A phenylalanine on the first helix of the target, a tetratricopeptide repeat family protein from Streptococcus, offers its ring to several nonpolar side chains of a 74-residue minibinder. Nearby, a long binder loop lies along helices rich in tyrosine and histidine.

Target sequence: MDEPLKAAWQAFFEGNLDLAAKLEGELTGESFSSLHLRAYLAVEAKDFSRAAKTLQTYLARAQAQSDKENEHVAYHQLGYVARSAGDFLQALEWIEKEAAFLARHFPEDHYRQSVNLYEQGYIKLKLGQTNQAEKLLQQALTYALETDDLINQACAYRGLGEMNQAIGKGQAARCNFAAAIRLFEQAGDTIGQAEAEKLLASCV

Starting binder: MTYEEKVKEAKEALRKALEELKEKGDDSIYNSGVLKALRNLISVFSKDGSFSSGRDGNAYAYFPRDAIEDVISD

Here is the predicted structure of the unmutated complex.
């Protein structure tokens, strides 16, 4: 990685967003990595239109090179930008494109499929499509359980808990949040644990 | 624990997770150990809550592998 791009990423991960934006703006070329950083900086600035435009450039580059890895990442990150903007219909369109792409080109990658299924389920829950959300979140859990990915397992349980709470199944929701808490704790994910504990505490 | 100690611990956890991934021959950057270590490092850096990317506990976001590896280099 170029030294200027490395410095921009380091500033970004350190939370020095003003410095990261300055360093990114001084780059003389574009790469998948630099476009990815530019999109994240735009999201932090709540400039979701710029983030989406940047990721569409990323997508076009991946398609032109037949780069399967970067193409599915582009669909995923466009979905992430859309949900960050609160546009869950647009987010679903992008995440479903990723799902079809993963089924064709990464059919045995249970990690990527579990992550995609979780995002589909969460977005459908936010859209009020609880029956479909349940099926997707259960499938995400099934794929996560076929791996040693404790965080994916915990996220699937938390999503099922939120779904059960939304349909008035409080006992099932509390069991799901408790399972998520145990898995986040086992993984050492203190952020995920605290979020699940807050959900459990607010669950009637 | 001091800020510097938290950063050192978080970077070492991320380094260990990346080493375990390489030992398995797995190129997946979204393995639970890597994601956990990265989220913890971002959490340590974002003391005032202004850094939100990848911190929404209801979302996954991808990062370039070399960007993650570079952040743990001294």

All structures and binding effects described here are computed, and experiments might show something different. The starting binder serves as the first lead.

The first variant is S32W+K36Y, in binder helix 2. S32 makes a backbone hydrogen bond to target D149, while K36 rests against target I151 and A187 through D189. The pair is predicted to be roughly neutral for binding and is not kept. The binder shifts, W32 meets target I151, and Y36 finds no lasting partner, so gains and losses may cancel.

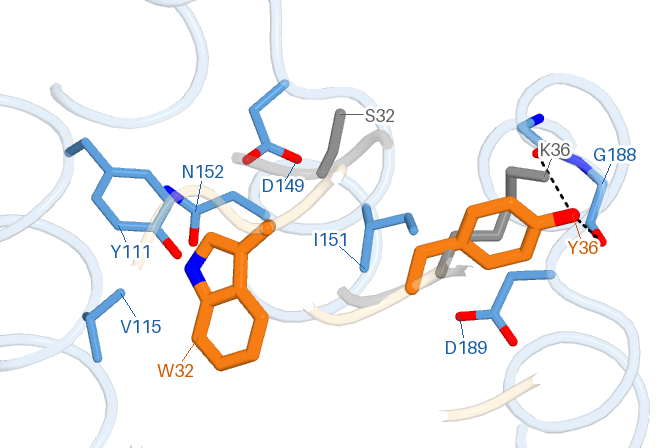
S32W+K36Y, with old side chains gray, new ones orange, and target residues including D149, I151 and D189 blue. These views use one predicted model apiece and draw its polar contacts as dashes; only those that persist from model to model count as bonds in the text.

S32R+I68W replaces the same serine and a helix 3 isoleucine that grazes target F13. Relative to the current lead, the pair seems in the model to disfavor complex formation. No reliable placement emerges, so neither mutation can be singled out.

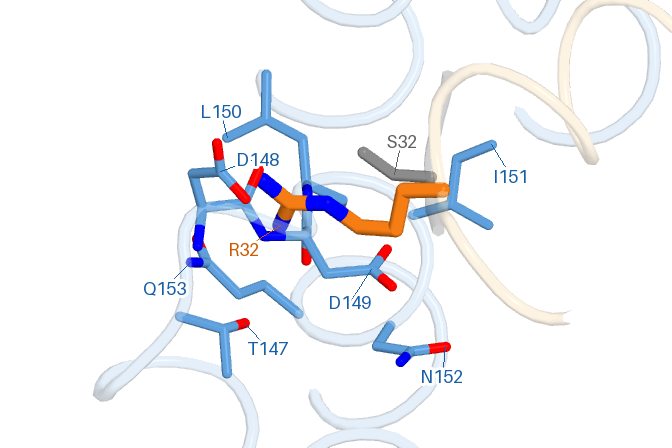
S32R laid onto the earlier pose, near target D148, D149 and I151.

N31P alters a loop residue in marginal contact with target Y111, D148 and D149. It seems not to matter for predicted binding and is set aside. The proline makes no persistent contact, suggesting that this position contributes little.

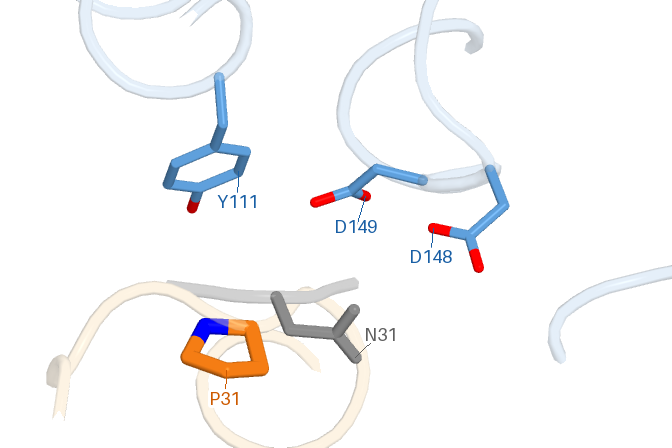
N31P beside target Y111, D148 and D149.

A59T+A67R enlarges two alanines: A59 in the long loop, against target Y80 and R83, and A67 in helix 3, against target W9. The pair is predicted to be detrimental to binding. The complex has no dependable geometry, and crowding at either site is only a possible explanation.

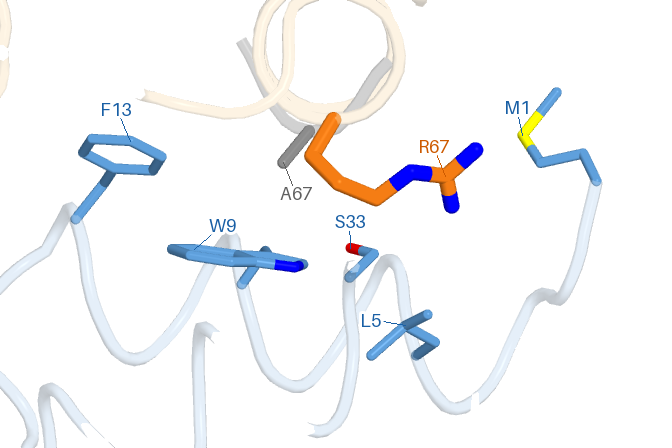
A67R with target L5, W9, F13 and S33.

V71I adds a methylene group to a helix 3 residue lying against target F13. In the model it seems to favor complex formation strongly, and it becomes the current lead. I71 still touches F13, but the binder resettles: its L35 reaches target Y111, and its R39 trades a salt bridge with target D189 for one with D149 while also meeting I151. A better fit against the ring may underlie this wider rearrangement.

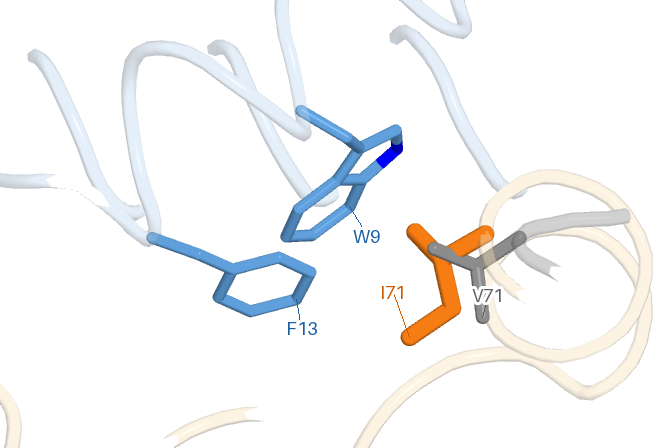
V71I beside target W9 and F13, with the old binder laid onto the new pose.

D66L removes the charge from a helix 3 residue touching target S33. It seems to hurt predicted binding severely. The leucine only brushes target M1, and binder Y62 loses its backbone hydrogen bonds to target H36 and Y40. A polar residue probably suits the serine's surroundings and may help keep the preceding loop seated.

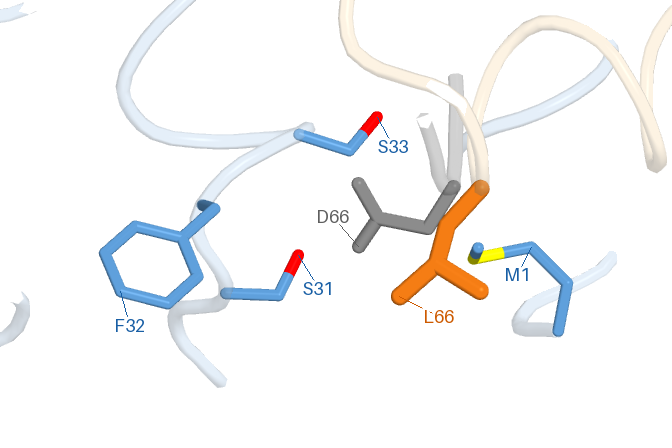
D66L near target M1, S31, F32 and S33.

R39W replaces the helix 2 arginine that now pairs with target D149, hydrogen-bonds to Y111 and leans on I151. Relative to the current lead, it is expected to be detrimental to binding. The tryptophan holds no stable contact, and binder Y30 and L35 leave target Y111 as the pose moves. An uncharged ring apparently cannot stand in for the arginine's polar interactions.

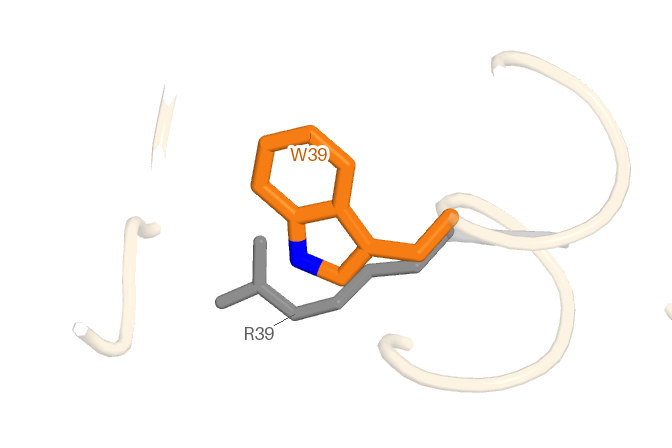
R39W, with the old binder laid onto the new pose.

L35D puts a carboxylate in helix 2, where leucine lies against target Y111 and D149. The mutation seems to disfavor the modelled complex. In a shifted pose, D35 merely skims target I151, and the salt bridge from binder R39 to target D149 disappears. Lost nonpolar packing and repulsion from D149 are both plausible causes.

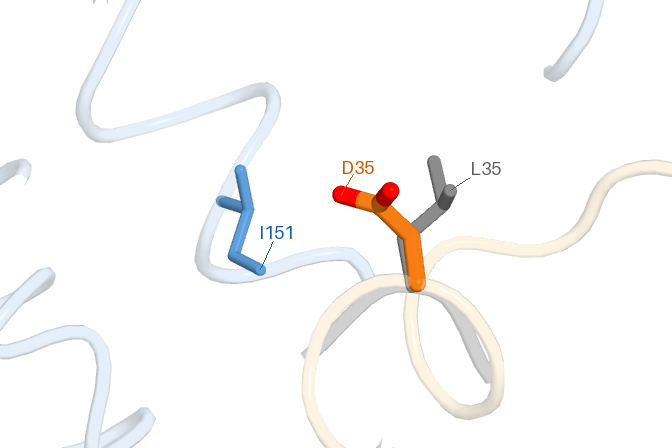
L35D near target I151, with the old binder laid onto the new pose.

R39K keeps the positive charge of the residue that engages target Y111, D149 and I151. It seems to hurt computed binding. The binder moves, and the lysine lies against target I191 instead. Taken with the tryptophan result, this suggests that the site needs arginine's flat guanidinium group, which can serve a salt bridge and a neighboring hydrogen bond together.

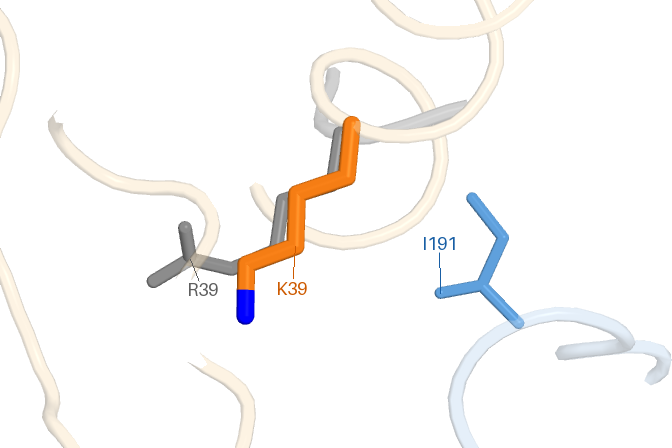
R39K near target I191, with the old binder laid onto the new pose.

I71F sets an aromatic ring where isoleucine meets target F13. It is predicted to be detrimental to binding, so I71 stays. F71 spreads across target Q10, F13 and E14, but the pose changes, and binder Y30 and L35 lose their hold on target Y111. The position seems to have an optimal size, with valine too small and phenylalanine bulky enough to disturb distant contacts.

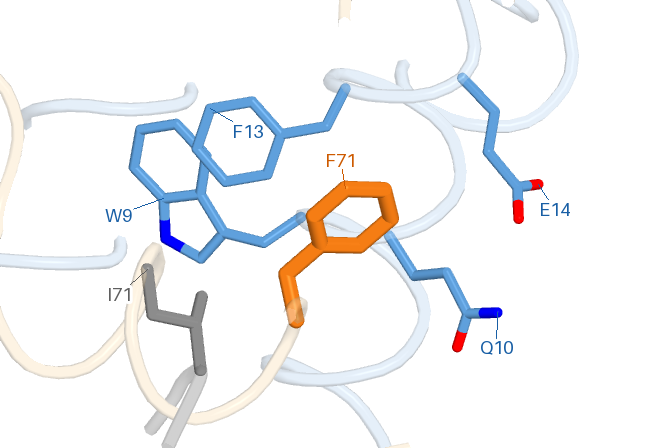
I71F with target W9, Q10, F13 and E14.

F45E+Y62N makes two aromatic positions polar. F45, in helix 2, covers target Q10 and F13. Y62, in the long loop, sits among target H72, V73, H76, Y111, R112 and V115. The pair seems to disfavor complex formation strongly in the prediction, which yields no trustworthy pose. Loss of ring packing is the likely cause, though each mutation's share is unknown.

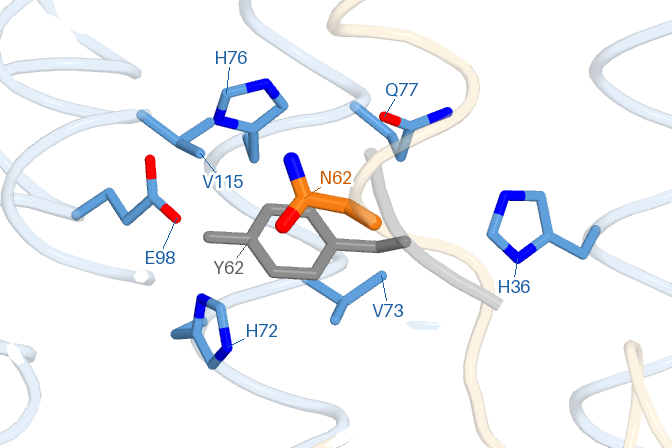
Y62N among target H36, H72, V73, H76 and V115.

Y62F removes only the hydroxyl from the ring in that pocket. It seems to help predicted binding and joins V71I in the current lead. F62 keeps the same neighbors and the backbone hydrogen bonds to target H36 and Y40, while binder G54 and D56 gain backbone hydrogen bonds to target D189 and E195, respectively. The pocket may prefer a ring that spares it the cost of burying a hydroxyl.

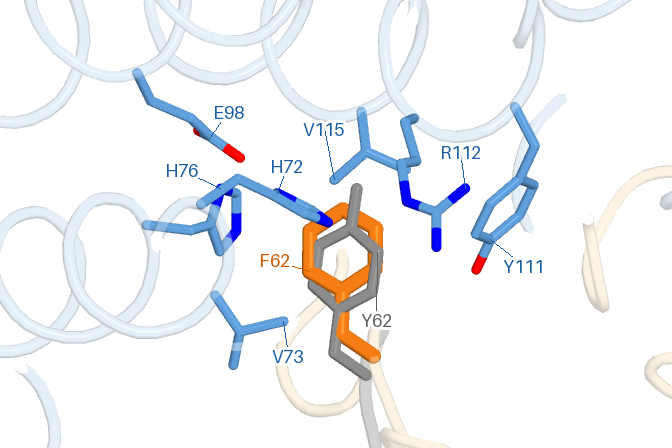
Y62F among target H72, V73, H76, Y111, R112 and V115.

I42V+F45L trims two helix 2 residues that rest on target F13, with F45 also touching Q10. Relative to the current lead, the pair is computed to be detrimental to binding. Both smaller residues keep those partners, and L45 also reaches target E14, so the contacts do not explain the decline. Looser packing around F13 is one possibility.

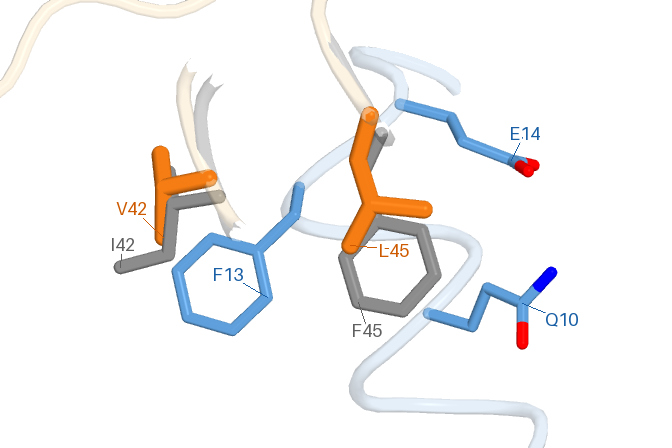
I42V+F45L beside target Q10, F13 and E14.

S28N+S52Y changes two loop serines. S28 hydrogen-bonds to target D109, while S52 hydrogen-bonds to target D189 and touches I191. The pair seems to favor the modelled complex, and both mutations enter the current lead. N28 preserves the bond to D109, Y52 lies against target I151 and D189, and binder S53 takes up hydrogen bonding to D189. The tyrosine's broader surface could contribute, but no variant separates the two mutations.

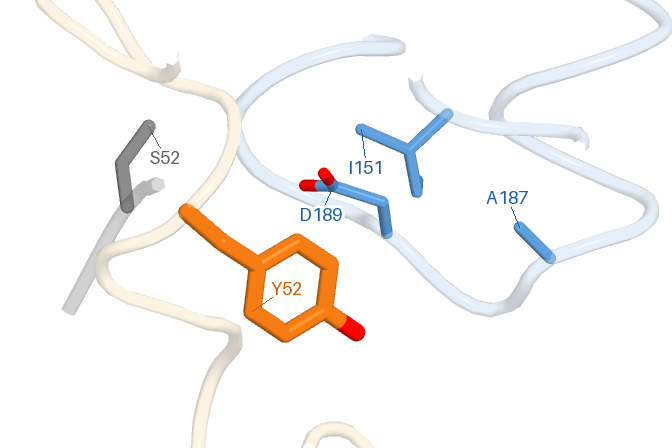
S52Y near target I151, A187 and D189, with the old binder laid onto the new pose.

S50N lengthens a loop residue that just reaches target I191. It seems not to matter for predicted binding, and serine is retained. The asparagine sits more fully against I191, but a polar amide probably gains little from a hydrocarbon neighbor.

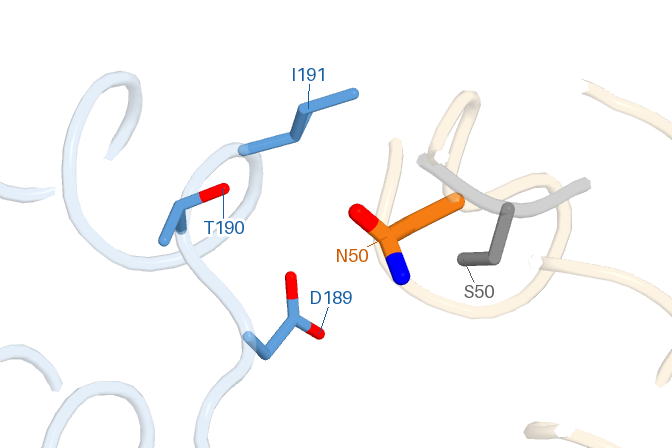
S50N beside target D189, T190 and I191.

The best design overall carries S28N+S52Y+Y62F+V71I. It is predicted to bind far better than the starting binder, with a confidently modelled interface.

Final binder: MTYEEKVKEAKEALRKALEELKEKGDDNIYNSGVLKALRNLISVFSKDGSFYSGRDGNAYAFFPRDAIEDIISD

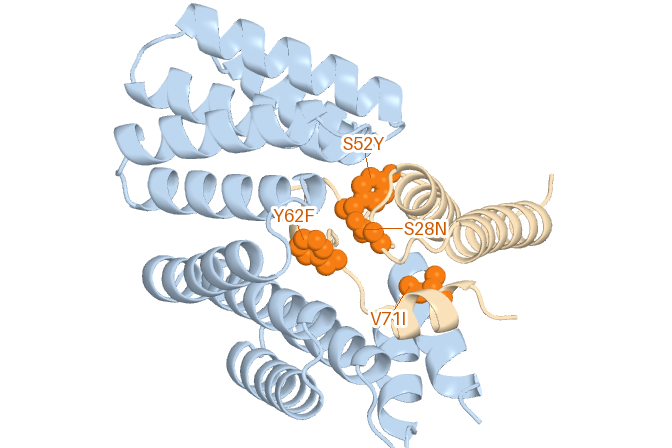
The final complex, with the target pale blue, the binder pale orange, and side chains that differ from the start as orange spheres.

The predictions favor a binder that covers target W9 and F13 with closely fitted nonpolar side chains, here I42, F45, F63 and I71. Isoleucine suits position 71 better than a smaller or larger residue. In the long loop, they favor phenylalanine at 62 for the pocket around target H72, V73 and H76, with loop backbone hydrogen bonds to target H36 and Y40. Facing target Y111 and D149, the preferred residues are leucine at 35 and specifically arginine at 39. Aspartate suits position 66, beside target S33, and N28 with Y52 is favored as a pair.

The changes to avoid are an acid at binder position 35, leucine at 66, and lysine or tryptophan at 39. Shrinking 42 and 45 together, making 45 and 62 both polar, and the bulkier pairs A59T+A67R and S32R+I68W also fare poorly. Across this site, the predictions tend to favor side chains that fit locally while leaving the binder seated against both F13 and Y111 of the target.